The surface this binder covers is a helix and a neighbouring proline-containing stretch on a response regulator transcription factor from Imperialibacter. Hydrophobic side chains run through the patch, with charged ones around it.

Target: MNEARILICEDNEAVSTLTKFKLARAGYTSCDIAADGKVARKMIIETPYDLIITDIQMPFFSGLELITYIRNDLGRRTPVIILSSNTDENTVLEGFDREITEFLAKPIVPKELVRRVKKLLRRK

Starting minibinder, 88 residues: MSIEERKRKIKERFEKLEREMGPTKSGDMVPRDVPKSNHEALIEELDKIGEKSMLKFQQNIGSSDHKMADILEEWLKKVEKKIEKFRQ

Co-folded model of the target and the binder:
Amino acid sequence: MNEARILICEDNEAVSTLTKFKLARAGYTSCDIAADGKVARKMIIETPYDLIITDIQMPFFSGLELITYIRNDLGRRTPVIILSSNTDENTVLEGFDREITEFLAKPIVPKELVRRVKKLLRRK
Amino acid sequence: MSIEERKRKIKERFEKLEREMGPTKSGDMVPRDVPKSNHEALIEELDKIGEKSMLKFQQNIGSSDHKMADILEEWLKKVEKKIEKFRQ
Repeated sequence: MNEARILICEDNEAVSTLTKFKLARAGYTSCDIAADGKVARKMIIETPYDLIITDIQMPFFSGLELITYIRNDLGRRTPVIILSSNTDENTVLEGFDREITEFLAKPIVPKELVRRVKKLLRRK
Repeated sequence: MSIEERKRKIKERFEKLEREMGPTKSGDMVPRDVPKSNHEALIEELDKIGEKSMLKFQQNIGSSDHKMADILEEWLKKVEKKIEKFRQ
């Protein structure tokens, strides 16, 4: 199977569960779930994830604050997929390196998510 | 049944499905005991179920934990039924 470590930052348990299962079906069987930004930050500090999938809106830390923390505080270029119900991609991605930061609009299309994951993990 | 018990049982069913999965020629995963001749058809059906269920979850964000558990259980039932059909 694929050995990439993926973190899913999503406070909706049903969404995170389906996302994890779809990734497992695509061969990404090392997926962890963080239900809020505080847990996500702790997990990122403790584990060198190869990819992070994060919702923008989470308790305590937004997905954007989390990316800023990863880039500025940890100095890491870990690829990130941002999930947003807002179609305003240019506003969401303002100030981020688009080579390692991608936007995916909700509702999530599982095949599109997998395509973006494969693309970002290939660039590592 | 409490919401915590429902969540635990749902998680156990997902974990069981994950343990049964094996690779196919396309790189997608299906249960190892599904005949190779059925792999592509099953993958297509599971993708359809997943797309419909993800949309349903996202349309119901903000609903009670029991409502979300209902949606997950319905999805699991459909997945399990489809897998069984393609085993034979």

All structures and binding changes here are computed predictions, with no measurement to confirm them. Each mutant changes a binder residue in the running best and is compared with that design.

Problem: If we introduce D28Y, should we expect the binder to improve?

Solution: No, expect a decline. Asp28, on the binder's second strand, only grazes target Arg25 and Ala26. The tyrosine mutant cannot be placed reliably on the target, so contacts offer no explanation, though losing a negative charge near arginine may matter.

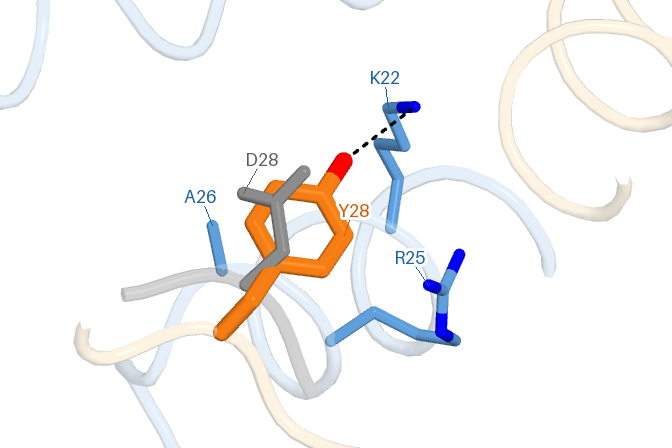
D28Y near target Lys22, Arg25 and Ala26, with the old side chain gray, the new one orange and target residues blue. Dashes in these pictures mark polar contacts in a single prediction; some don't hold up in repeat predictions, and the text doesn't count them.

Problem: Does M54K disrupt the binder's association with the target?

Solution: Yes, severe disruption is predicted. Met54, on the binder's second helix, nestles against target Leu18, Ile108 and Pro110. Lysine yields no trustworthy model of the complex, plausibly because burying a charge among these hydrophobic side chains is costly.

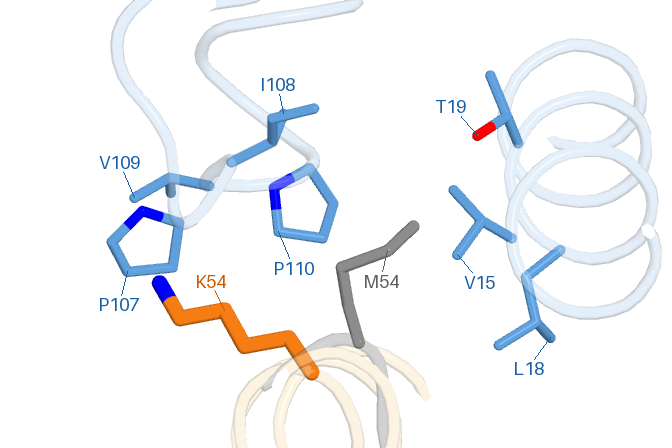
M54K amid target residues including Leu18, Ile108 and Pro110.

Problem: Would E51W hurt how this binder sticks to the target?

Solution: Yes, it's predicted to hurt. Glu51, on the binder's second helix, skims target Val109, Pro110 and Lys111. Tryptophan may be too bulky here, but the mutant's placement is too uncertain to tell. The starting design remains the running best.

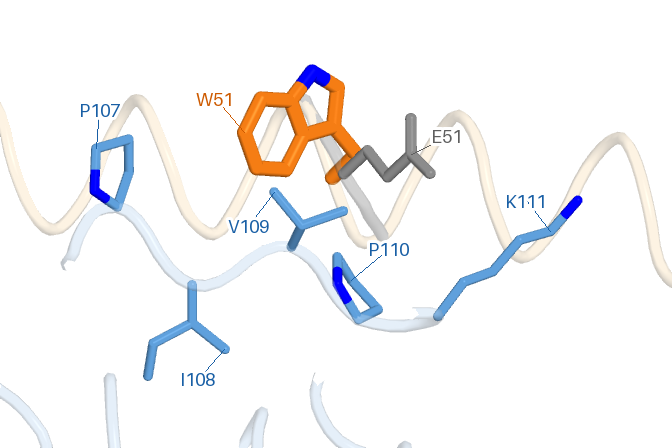
E51W beside the target stretch from Pro107 to Lys111.

Problem: For the G27D mutant, which way does binding move, if at all?

Solution: Predicted binding stays about level. Gly27, on the binder's second strand, lightly brushes target Arg25, Ala26 and Gly27. Aspartate forms a salt bridge with target Lys118, and binder Asp28 gains one with target Arg25. However, binder Glu18 loses contact with target Phe21, and binder Met29 with target Gly27. The gains and losses may cancel, and G27D is not kept.

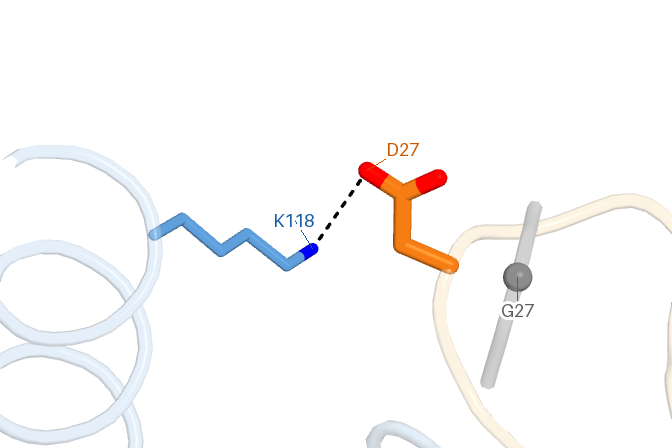
G27D with target Lys118.

Problem: Does G50D leave the target bound more firmly than the running best does?

Solution: Yes, more firmly, by prediction. Gly50, on the binder's second helix, hardly reaches target Pro110. Aspartate rests against that proline and forms salt bridges with target Lys22 and Arg25, so the gain probably comes from putting a negative charge beside a basic patch. G50D is carried forward.

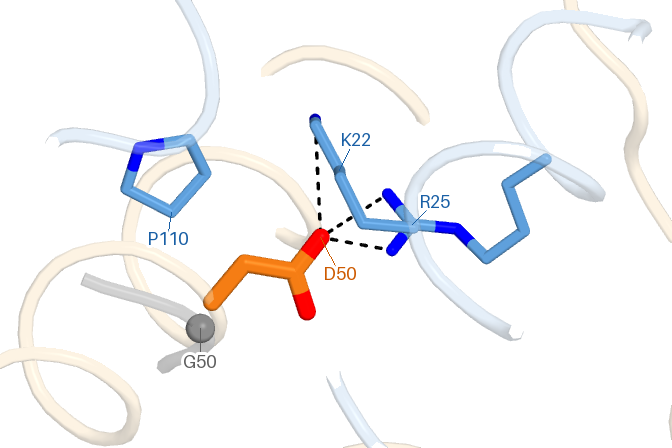
G50D with target Lys22, Arg25 and Pro110.

Problem: Should we expect an improvement from L46W?

Solution: No, expect no meaningful change. Leucine and tryptophan at this position on the binder's second helix both lean on target Arg25, and the larger side chain finds no additional partner.

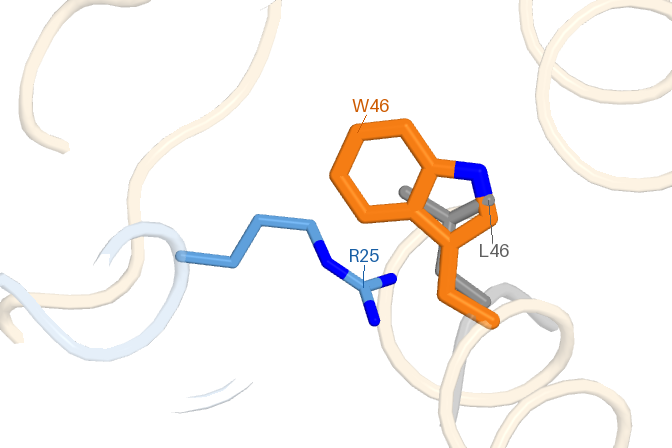
L46W with target Arg25.

Problem: Does D47Y disrupt association with the target?

Solution: Yes, modelled association weakens. Asp47, on the binder's second helix, forms salt bridges with target Lys22 and Arg25. Tyrosine trades these for contact with target Pro110 and Lys111. Binder Asp50 also loses its bridge to target Lys22, binder Met54 leaves target Pro110, and binder Gln58 loses its hydrogen bond to the backbone of target Ile108. Ring contacts seem a poor substitute for charge pairing here, so the aspartate stays.

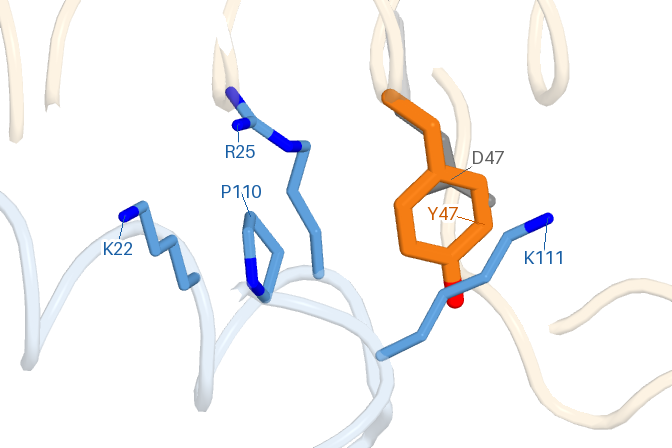
D47Y with target Lys22, Arg25, Pro110 and Lys111.

Problem: Would W75Y hurt the binder's grip?

Solution: No, it is actually predicted to help a great deal. Trp75, on the binder's third helix, lies against target Leu18 and Phe21. Tyrosine keeps those contacts and adds a hydrogen bond to target Arg25. Either that bond or a better fit of the smaller ring could be responsible. W75Y joins G50D in the running best.

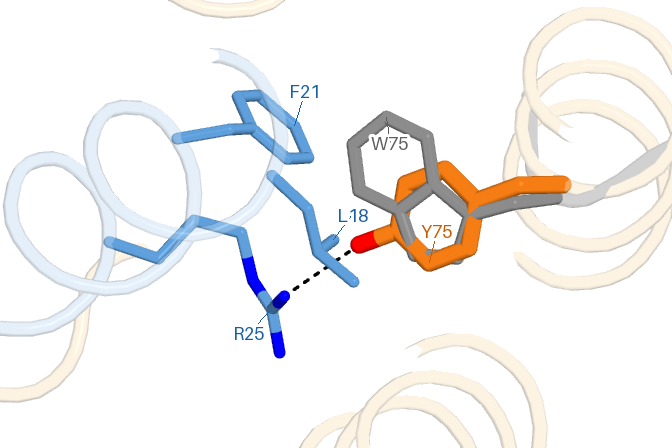
W75Y with target Leu18, Phe21 and Arg25.

Problem: In which direction, if any, does Y75F shift binding?

Solution: No shift is predicted. Phenylalanine still meets target Leu18 and Phe21 but lacks the hydroxyl that bonds to target Arg25, and some contacts elsewhere rearrange. This suggests that tyrosine's advantage over tryptophan owes more to ring size and fit than to the hydrogen bond. The binder keeps Tyr75.

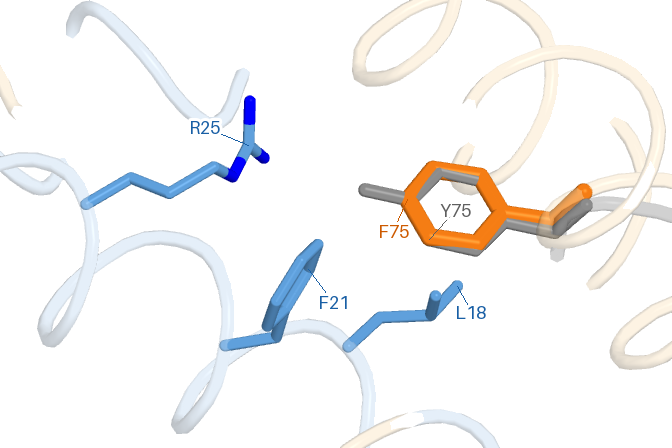
Y75F with target Leu18, Phe21 and Arg25.

Problem: Does E51S leave the target bound more firmly than the running best does?

Solution: No, just as firmly in the prediction. Serine, like glutamate, only skirts target Val109 and Pro110. Binder Gln58 loses its hydrogen bond to the target backbone without evident cost. Position 51 apparently needs no charge, which fits bulk being the trouble with tryptophan.

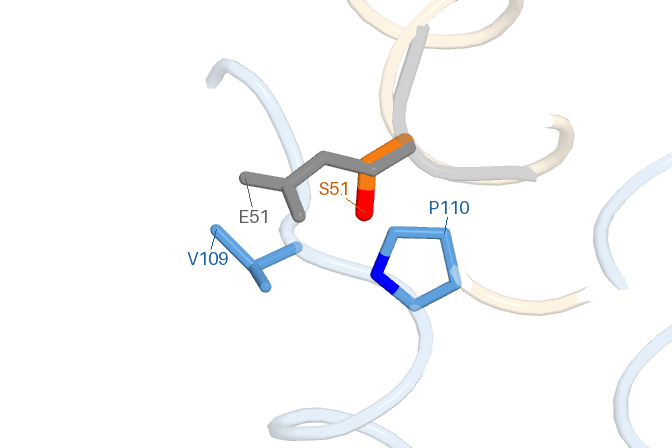
E51S with target Val109 and Pro110.

Problem: If we introduce I3L, should the binder improve?

Solution: No, expect much the same binding. Neither side chain, near the start of the binder's first helix, makes lasting contact with the target. Elsewhere, binder Gln58 gains contact with target Lys106 and loses its hydrogen bond to target Ile108.

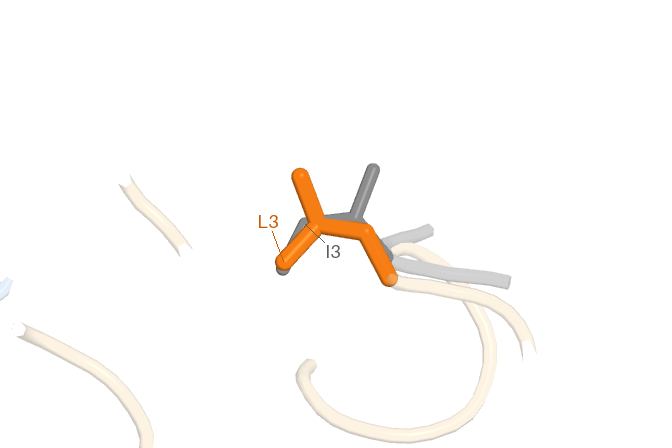
I3L, with no target residue close enough to draw.

Problem: Does K25E interfere with association?

Solution: No, computed association is essentially unaffected. This binder loop position has no stable target contact with either charge, which probably explains the indifference. The hydrogen bond from binder Gln58 again drops out.

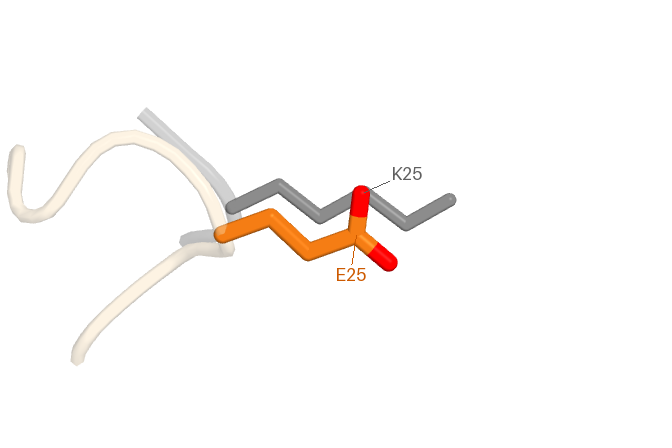
K25E, with no target residue near enough to show.

Problem: Would F57L hurt how the binder sticks?

Solution: No, it is predicted to help. Phe57, on the binder's second helix, touches target Ala14 and Leu18, while leucine reaches target Val15 as well. Binder Met54 exchanges target Val15 for Thr19, binder Ile61 picks up target Val15, and binder Met21 meets target Arg25. The smaller hydrophobic side chain seems to let the surfaces settle together. F57L is carried forward with G50D+W75Y.

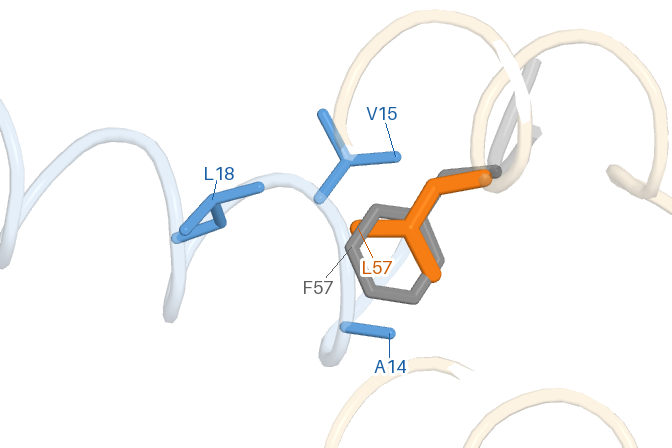
F57L with target Ala14, Val15 and Leu18.

Problem: For the L55A mutant, what is the direction of any change in binding?

Solution: No real change is predicted. Leu55, on the binder's second helix, touches target Pro107, whereas alanine has no consistent partner. That contact appears to contribute little.

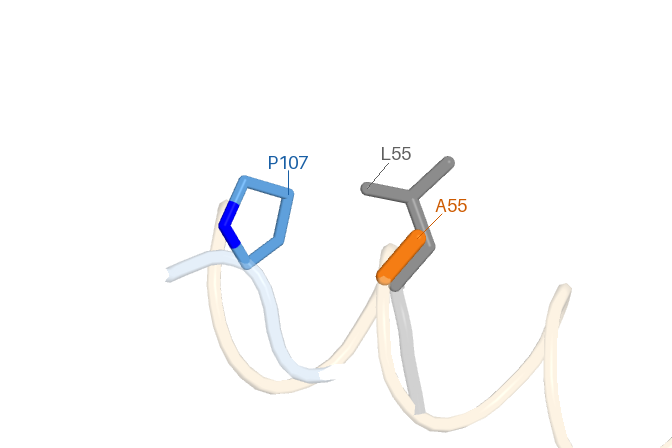
L55A with target Pro107.

Problem: Is the target held more firmly with M68L?

Solution: No, it is expected to be held about as firmly. Methionine and leucine on the binder's third helix both sit against target Ala14, whose methyl group seems to accept either hydrophobic neighbour.

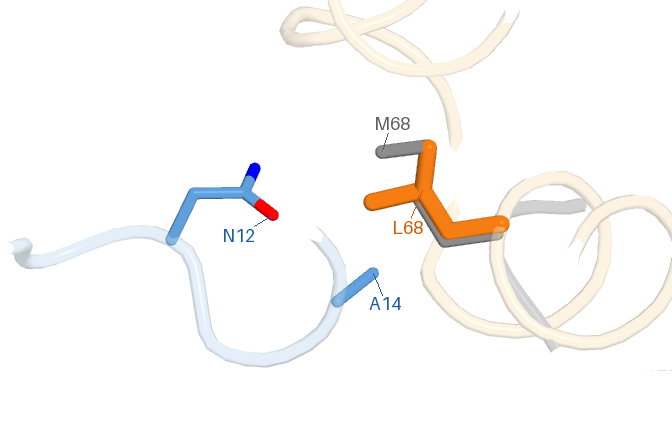
M68L with target Asn12 and Ala14.

Problem: Should we expect K7W to improve the binder?

Solution: No, expect little difference. Lys7, on the binder's first helix, forms a salt bridge with target Glu13. Tryptophan gives up the charge pairing and lies against target Glu13 and Ala14. Binder Lys11 also reaches that glutamate, while binder Ile61 loses target Val15. It looks like an even trade.

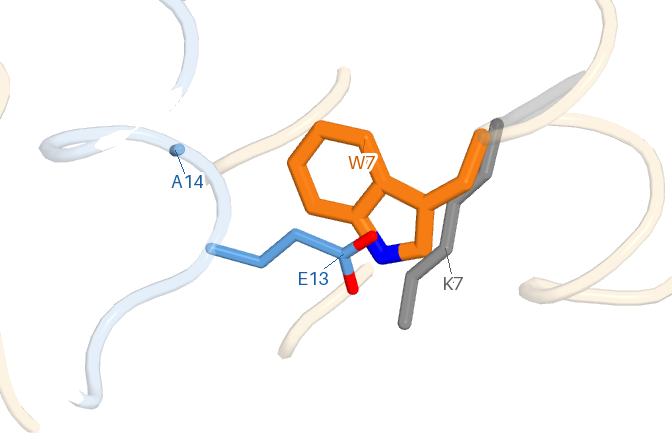
K7W with target Glu13 and Ala14.

Problem: Does F14T disrupt the association?

Solution: No, predicted association holds steady. Phe14, on the binder's first helix, covers target Thr17 and Phe21, and threonine retains only the latter. Binder Glu51 gains contact with target Val109 and binder Met54 with target Val15, while binder Asp47 loses its bridge to target Arg25. A large ring seems optional here.

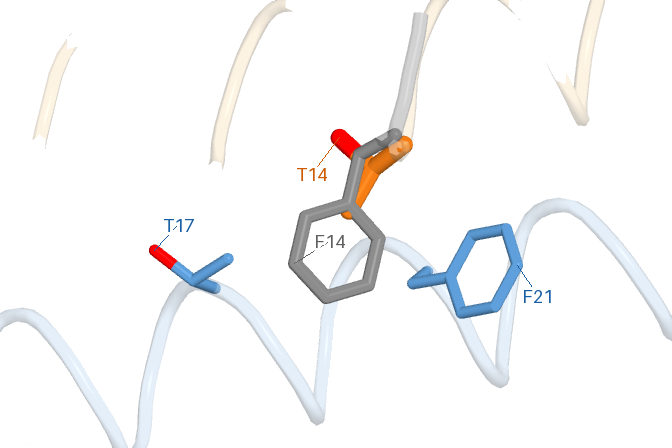
F14T with target Thr17 and Phe21.

Problem: Would P23L hurt the binder's hold on the target?

Solution: No, no real effect is expected. Neither proline nor leucine at this position on the binder's first strand engages the target persistently, and the running best is unchanged.

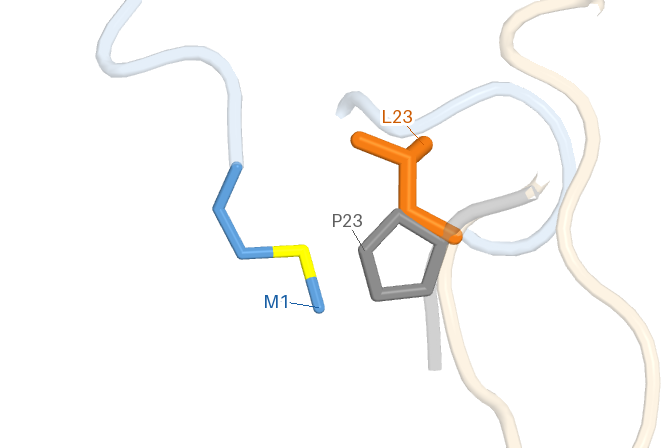
P23L with target Met1.

The best design overall is G50D+F57L+W75Y, predicted to bind far better than the start, with a confidently modelled interface.

Final sequence: MSIEERKRKIKERFEKLEREMGPTKSGDMVPRDVPKSNHEALIEELDKIDEKSMLKLQQNIGSSDHKMADILEEYLKKVEKKIEKFRQ

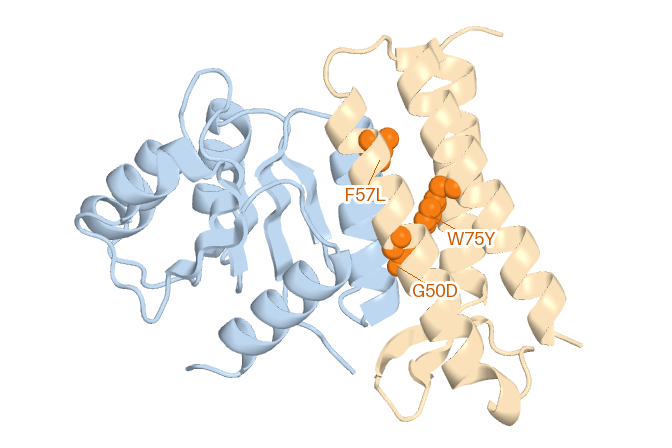
The final complex, with the target pale blue, the binder pale orange and the side chains of G50D+F57L+W75Y as orange spheres.

For this target, the predictions favor a hydrophobic centre with acidic residues alongside it. Binder Asp47 and Asp50 pair with the target's Lys22 and Arg25, while binder Met54 spans target Leu18, Ile108 and Pro110. Moderate size does well nearby: leucine at binder position 57 against target Ala14, Val15 and Leu18, and a single aromatic ring, tyrosine or phenylalanine, at position 75 against target Leu18 and Phe21.

The predictions argue against putting lysine at binder position 54, replacing the aspartates at 28 or 47 with tyrosine, or placing tryptophan at 51. They show little to gain from the mutations tried at binder positions 3, 23 and 25, which make no lasting contact with the target.